The target was a four-helix bundle protein from Bacteroidota, and the chain used here may be just one domain of the full protein.

Target sequence: MEEKVLFIEALRTRTRQIAIRCIRLVQDMPRTEEASVLKKQLVRSVSSCGANYRAACRARSRAEFYAKLSITIEEADETLFWLELIEESMICTNADLKTLQQEITEIIKVLSKARKTLSNN

The binder was a helical minibinder of 68 residues, which began as: DELEEKKKAFFAAMANISDEELEEIDESEEDNEAEGEGLGGVQLFEKALGRLANRHPAFRKALKALAQ

Structure prediction before any mutation:
């Protein structure tokens, strides 16, 4: 019970910190047209992920919670895609790329497990 | 600090729970009551975490370690 509250708050902090680290990461990217697109997409999705997680915590019904959690997972998965694309295209060599990928993957897996327990079993 | 390291280890442990273990949760969960009515998102999230902890000793252990 108390530990569950700590987990929920830890996730809030973690999603927020991942967004900040992504914002810092894009500052290292070149000013090319393709990099500009990837910067915008990454920042949008990771910010939306954190915002929707916060909205899920403020949900007022089971249906609203499930919907917001699903959006959070979708935005986290999109964030992972942009990070992988940035790394694989060699636009950026920031060491934090792999760590961010690992951390967002953990969030996807954890939230997916939590959501599964709320679907009719 | 050490709390942050505990959080990182905790999230890694939870992410490694297999999908097969999650299927066992679905079989044993009783959800016939209206205990979820009127609950906010945090309480619903706590309910989901409680179900995971009830069925997964590794998850329960990791969750309790976070509170130490």
């Amino acid at each position: 019970m108390e530990e569950k509250v700590l987990f929920i708050e830890a996730l809030r902090t973690r999603t927020r910190q991942i967004a900040i680290r992504c914002i810092r990461l894009v500052q290292d990217m070149p000013r090319t047209e393709e990099a500009s697109v990837l910067k915008k997409q990454l920042v949008r999705s990771v910010s939306s992920c954190g915002a929707n997680y916060r909205a899920a915590c403020r949900a007022r019904s089971r249906a609203e919670f499930y919907a917001k959690l699903s959006i959070t997972i979708e935005e986290a998965d999109e964030t992972l895609f942009w990070l992988e694309l940035i790394e694989e295209s060699m636009i950026c060599t920031n060491a934090d790329l792999k760590t961010l990928q690992q951390e967002i993957t953990e969030i996807i897996k954890v939230l997916s497990k939590a959501r599964k327990t709320l679907s009719n079993n | 600090d050490e709390l942050e390291e505990k959080k990182k280890a905790f999230f890694a442990a939870m992410a490694n729970i297999s999908d097969e273990e999650l299927e066992e949760i679905d079989e044993s969960e009783e959800d016939n009551e209206a205990e979820g009515e009127g609950l906010g998102g945090v309480q619903l999230f706590e309910k989901a975490l409680g179900r995971l902890a009830n069925r997964h000793p590794a998850f329960r252990k990791a969750l309790k370690a976070l509170a130490q």

The site lay mostly on the target's helices and drew on three stretches of its chain. Near the N-terminus, the hydrophobic F7, I8 and L11 lay among the charged E3, K4 and R14. The middle of the chain contributed Y53, F65 and a loop running from A59 to R62, while the C-terminal stretch offered V110, L111, K113, A114, K116 and T117. All structures and binding effects described here were computed, and only experiments could confirm them.

Each variant carried a single edit to the binder and was compared with the parent sequence, meaning the best design up to that point. The first parent sequence was the starting design, which could not be placed on the target with confidence.

The edit L63F, in the binder's fourth helix, ranked about level with the parent sequence. Exchanging leucine for phenylalanine kept the position hydrophobic while adding an aromatic ring. Neither design had a reliable placement on the target, so there were no contacts to compare, and the leucine stayed.

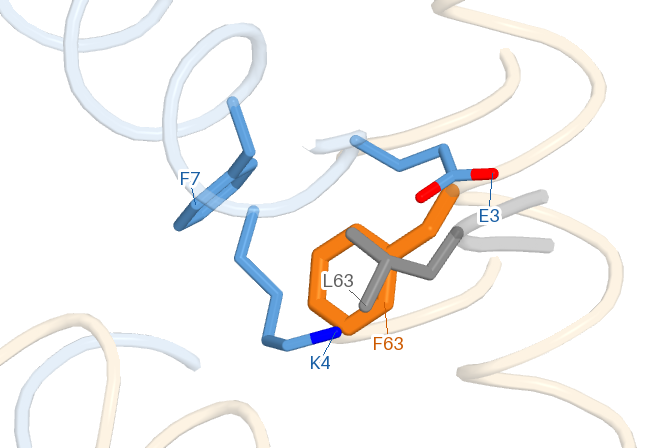
The binder edit L63F is shown with the old side chain in gray, the new one in orange, and target residues E3, K4 and F7 in blue. Dashes in these pictures mark polar contacts in a single prediction; the text goes by what most predictions agree on, which may be fewer bonds.

G36D, in the loop between the binder's second and third helices, was predicted to bind better. The binder now took up a defined position, with the new aspartate lying against target R62 and forming a salt bridge to it. A carboxylate is a natural partner for the positive charge of arginine. Replacing glycine also narrows the range of shapes a loop can adopt, so the gain could have come from the charge pair, a less mobile loop, or both. This variant became the parent sequence.

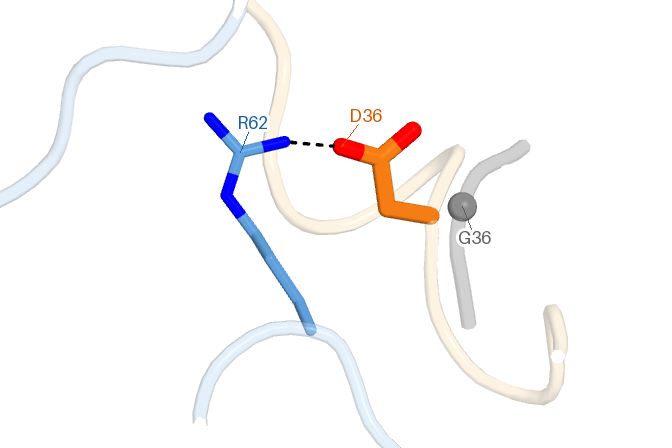
The binder edit G36D is shown with target R62.

G50Y, in the third helix, was computed to be unfavorable. The glycine had made only glancing contact with target K4, and with tyrosine in its place the binder's position became uncertain. A glycine near an interface can look like an empty space waiting to be filled, but there may have been too little room here for a large ring.

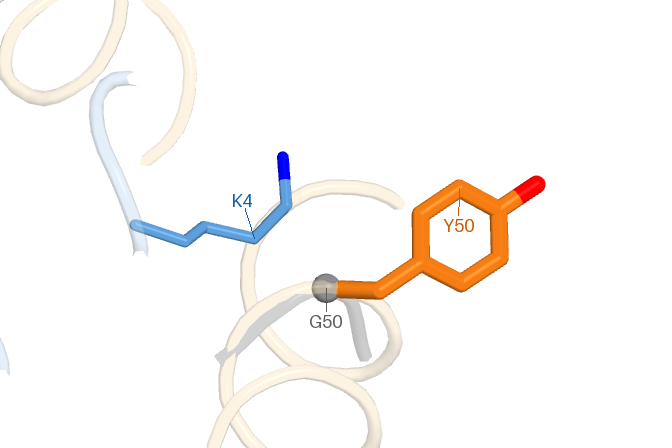
The binder edit G50Y appears beside target K4.

F45V, also in the third helix, gave a large predicted loss. In the parent sequence, this phenylalanine nestled among target F7, I8, Y53, F65 and L111, reaching all three stretches of the site at once. The valine variant had no dependable binding arrangement. Valine is hydrophobic too, but it is much shorter and less comfortable in a helix, and it probably could not span the patch that the ring had covered.

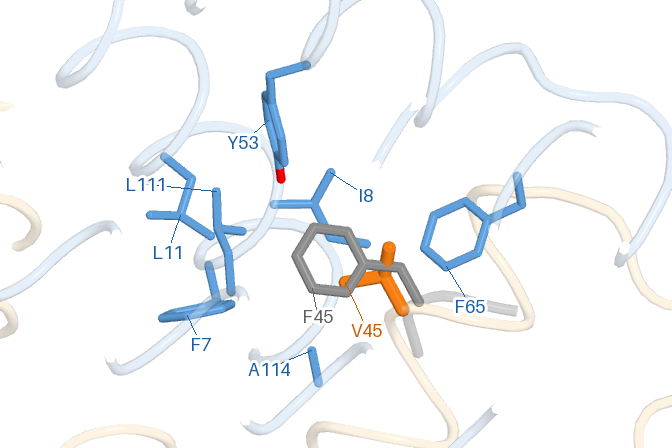
The binder edit F45V is drawn among target F7, I8, L11, Y53, F65, L111 and A114.

L63W, back in the fourth helix, was expected to reduce affinity. The leucine could now be seen resting against target E3 and K4, whose side chains offer nonpolar carbons beneath their charged tips. With tryptophan, the complex could no longer be modelled confidently. The double ring may have been too bulky for this spot. The smaller phenylalanine had made no difference, although that comparison involved an earlier parent sequence with no settled interface to disturb.

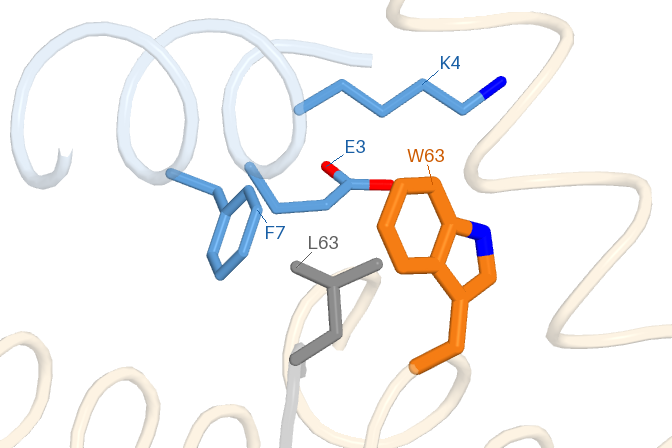
The binder edit L63W is shown with target E3, K4 and F7.

E33H, in the same loop as binder D36, left predicted binding essentially unchanged. The glutamate had only brushed target N120, whereas the histidine leaned on target R62 and hydrogen-bonded to it. A close approach between two positive charges, binder K47 and target R62, also disappeared. These changes looked helpful, so the contacts did not explain the flat result, and the edit was not kept.

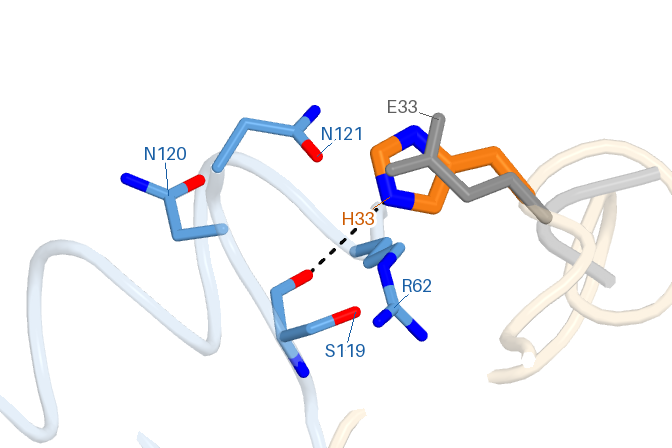
The binder edit E33H appears with target R62, S119, N120 and N121.

D36T, a further edit in that loop, also ranked about the same as the parent sequence. Threonine gave up the salt bridge and only grazed target R62. Elsewhere, binder I17 lost its contact with target K113, while the potentially repulsive pairing of binder K47 with target R62 was relieved. These effects may have cancelled, or the earlier benefit at position 36 may have come largely from replacing glycine. In either case the salt bridge appeared dispensable, though the aspartate remained in the parent sequence.

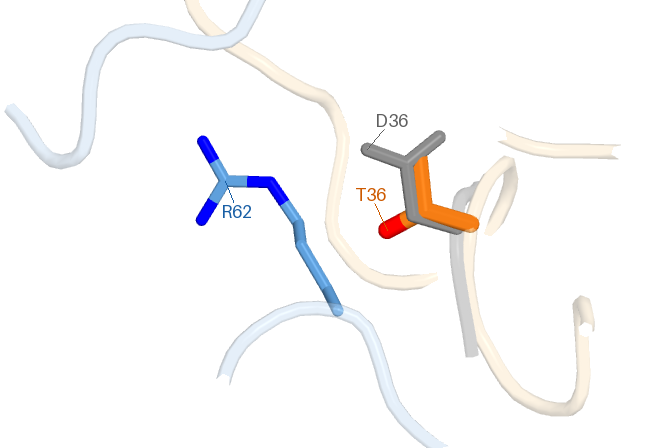
The binder edit D36T is drawn next to target R62.

M14G, in the first helix, was predicted to bind worse. Methionine had lain across target F7 and V110, linking the N-terminal and C-terminal parts of the site, and without it no clear binding position emerged. Glycine removes the whole side chain and also tends to destabilize helices, so both lost hydrophobic contact and a looser helix were plausible causes.

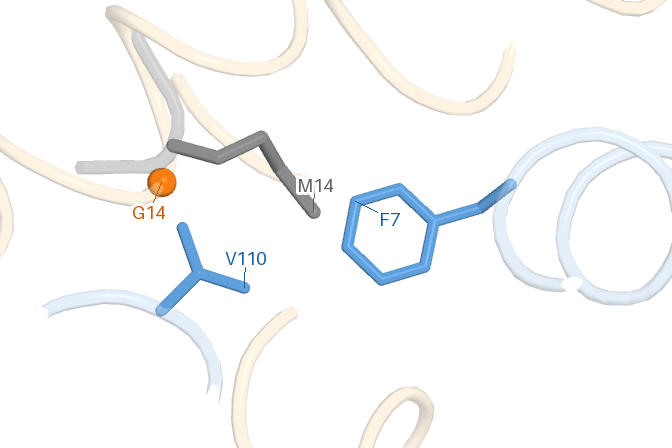
The binder edit M14G is shown with target F7 and V110.

G41S, at the start of the third helix, ranked lower. The backbone of this glycine had formed a hydrogen bond with the backbone of target A59, whereas the serine variant could not be positioned reliably. Such a bond brings two main chains close together, and glycine, with only a hydrogen for a side chain, makes that easy. Even the small side chain of serine may have crowded the approach.

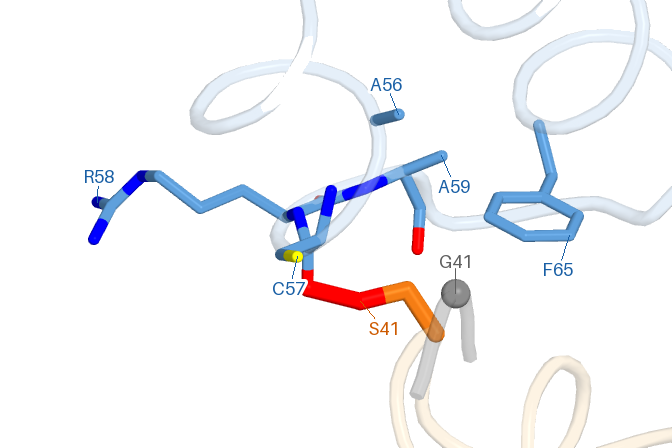
The binder edit G41S appears with target A56, C57, R58, A59 and F65.

K8D, a charge reversal in the first helix, was computed to be roughly neutral. The lysine had been in marginal contact with target R14, and the aspartate formed a salt bridge with it. At the same time, binder R51 came close to the similarly charged target R62. That repulsion may have offset the new attraction, and exposed salt bridges often contribute little anyway because water competes for both partners. The edit was not carried forward.

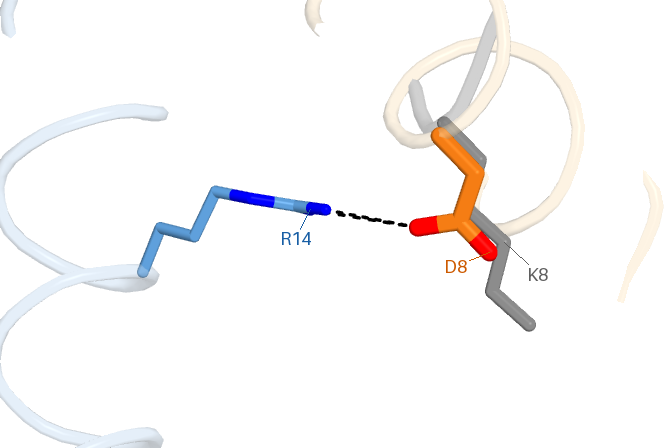
The binder edit K8D is drawn beside target R14.

G41I, again at the head of the third helix, was predicted to bind far worse. In place of glycine's backbone hydrogen bond to target A59, there was once more no trustworthy arrangement of the two proteins. The small, polar serine had brought a loss and the bulky, nonpolar isoleucine a much greater one, which suggested that the difficulty at this position was one of space.

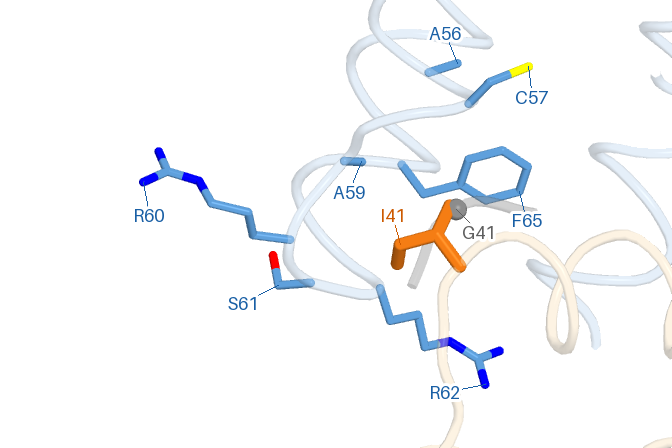
The binder edit G41I is shown with target A56, C57, F65 and the loop from A59 to R62.

L52D, farther along the third helix, produced a predicted loss. The leucine had sat against target K113, A114 and T117, and the aspartate variant had no well-defined place on the target. A nearby lysine might seem to invite an acid, but leucine had probably been covering the nonpolar parts of these residues. A short, charged side chain would cover them poorly and would be costly to withdraw from water.

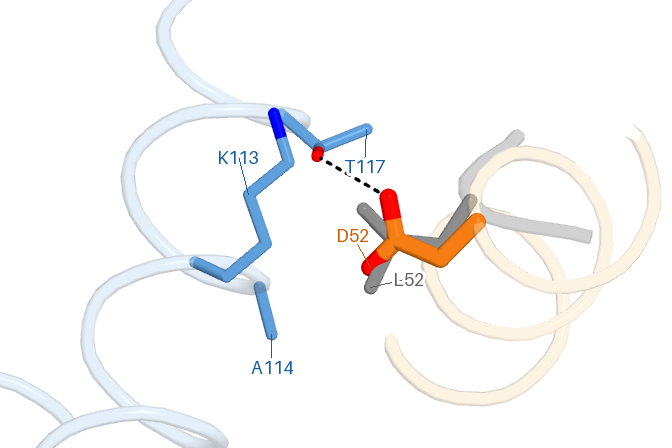
The binder edit L52D appears with target K113, A114 and T117.

D26I, in the second helix, was expected to enhance affinity greatly. The aspartate had made no consistent contact with the target, whereas isoleucine settled against target K116 and T117. The carbon chain of lysine and the methyl group of threonine can both meet a hydrophobic partner, so the edit probably enlarged the buried surface. Elsewhere, binder M14 reached target A114 and binder E33 gained a hydrogen bond to target N120, although binder L52 lost touch with target K113. The parent sequence now carried both G36D and D26I.

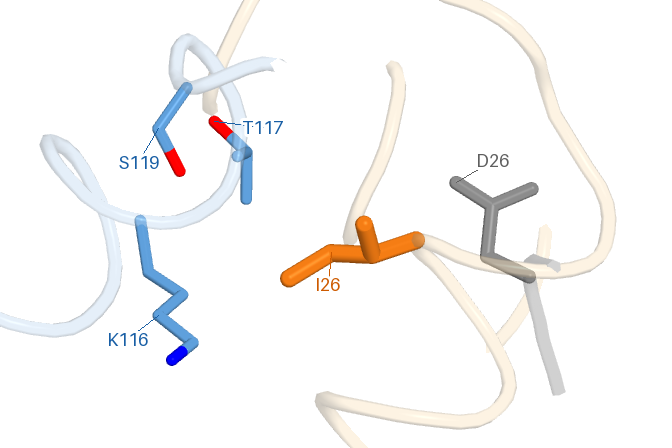
The binder edit D26I is drawn with target K116, T117 and S119.

G40T, in the loop just before the third helix, was computed to be strongly unfavorable. Glycine and threonine both merely skimmed target A59, so the local contact did not account for the result. Farther away, binder A48 parted from target A114, and binder F59 and L63 both came off target F7, while binder F11 met target E106 and binder F45 met target F7. One possibility was that the turn needed backbone angles that suit glycine, and that threonine shifted the helices following it.

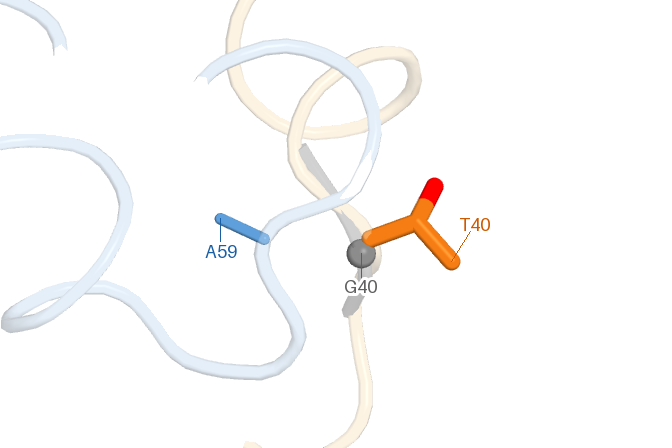
The binder edit G40T is shown next to target A59.

F10A, in the first helix, ranked far higher. Alanine kept the contact with target F7 that phenylalanine had made, and the differences appeared elsewhere. Binder F11, F45 and E46 gained contacts with target E106, L111 and V5, respectively, while binder E23 lost a salt bridge to target K116 and binder A48 drew away from target L118. This mixed exchange did not clearly explain so large a gain, but removing the ring may have relieved crowding around target F7 and let the binder seat itself better. F10A joined the parent sequence.

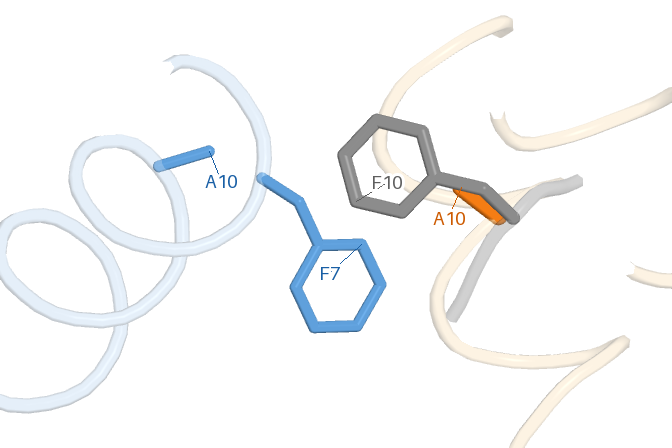
The binder edit F10A appears with the target's F7 and A10.

M14Q, one turn along the same helix, was expected to reduce affinity. Methionine had been in contact with target F7, V110 and A114. Glutamine kept only V110 among these, but made hydrogen bonds to the backbone of target E106 and V110, as well as to target K113. Binder L52 regained target K113, while binder F11 lost target E106, and binder A15 lost its contact with target K109 and its backbone hydrogen bond to K113. Taken with M14G, this suggested that the position needed hydrophobic bulk, which new hydrogen bonds could not replace. Methionine was retained.

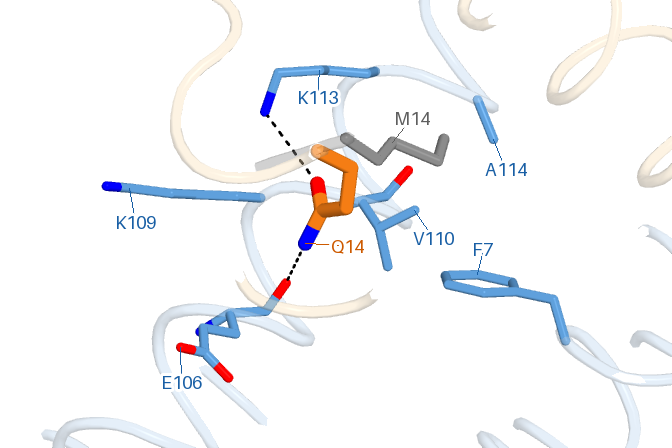
The binder edit M14Q is drawn among target F7, E106, K109, V110, K113 and A114.

The best design overall combined F10A, D26I and G36D. It ranked far higher than the starting design, and its interface was predicted with confidence.

Final sequence: DELEEKKKAAFAAMANISDEELEEIIESEEDNEAEDEGLGGVQLFEKALGRLANRHPAFRKALKALAQ

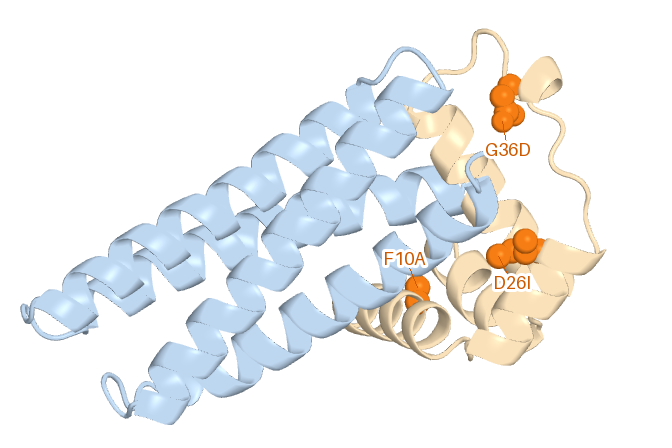
The whole final complex is shown with the target in pale blue, the binder in pale orange, and the side chains changed by F10A, D26I and G36D as orange spheres.

Against this target, the predictions favored a hydrophobic center built on a large aromatic side chain at binder position 45, which in the final design met target I8, L11, Y53, F65, L111 and A114. Around it they favored a long nonpolar side chain at position 14 and leucines at 52 and 63. Target F7 was surrounded by binder A10, F11, M14, L49, F59, L63 and L66, although several of these positions were never varied. Size had to suit the location: a small alanine was preferred at binder position 10, while isoleucine at 26 extended the interface over target K116 and T117.

Near the target's central loop, the predictions favored glycine at binder positions 40 and 41, and aspartate or threonine over glycine at 36. Binder D31, E33 and D36 all formed salt bridges with target R62 in the final model, yet extra polar contacts from edits at 8 and 33 brought no predicted gain. The changes to avoid, on these predictions, were adding bulk at binder glycines 40, 41 and 50, placing tryptophan at 63, shrinking the side chains at 14 and 45, and putting polar or charged groups at 14 and 52.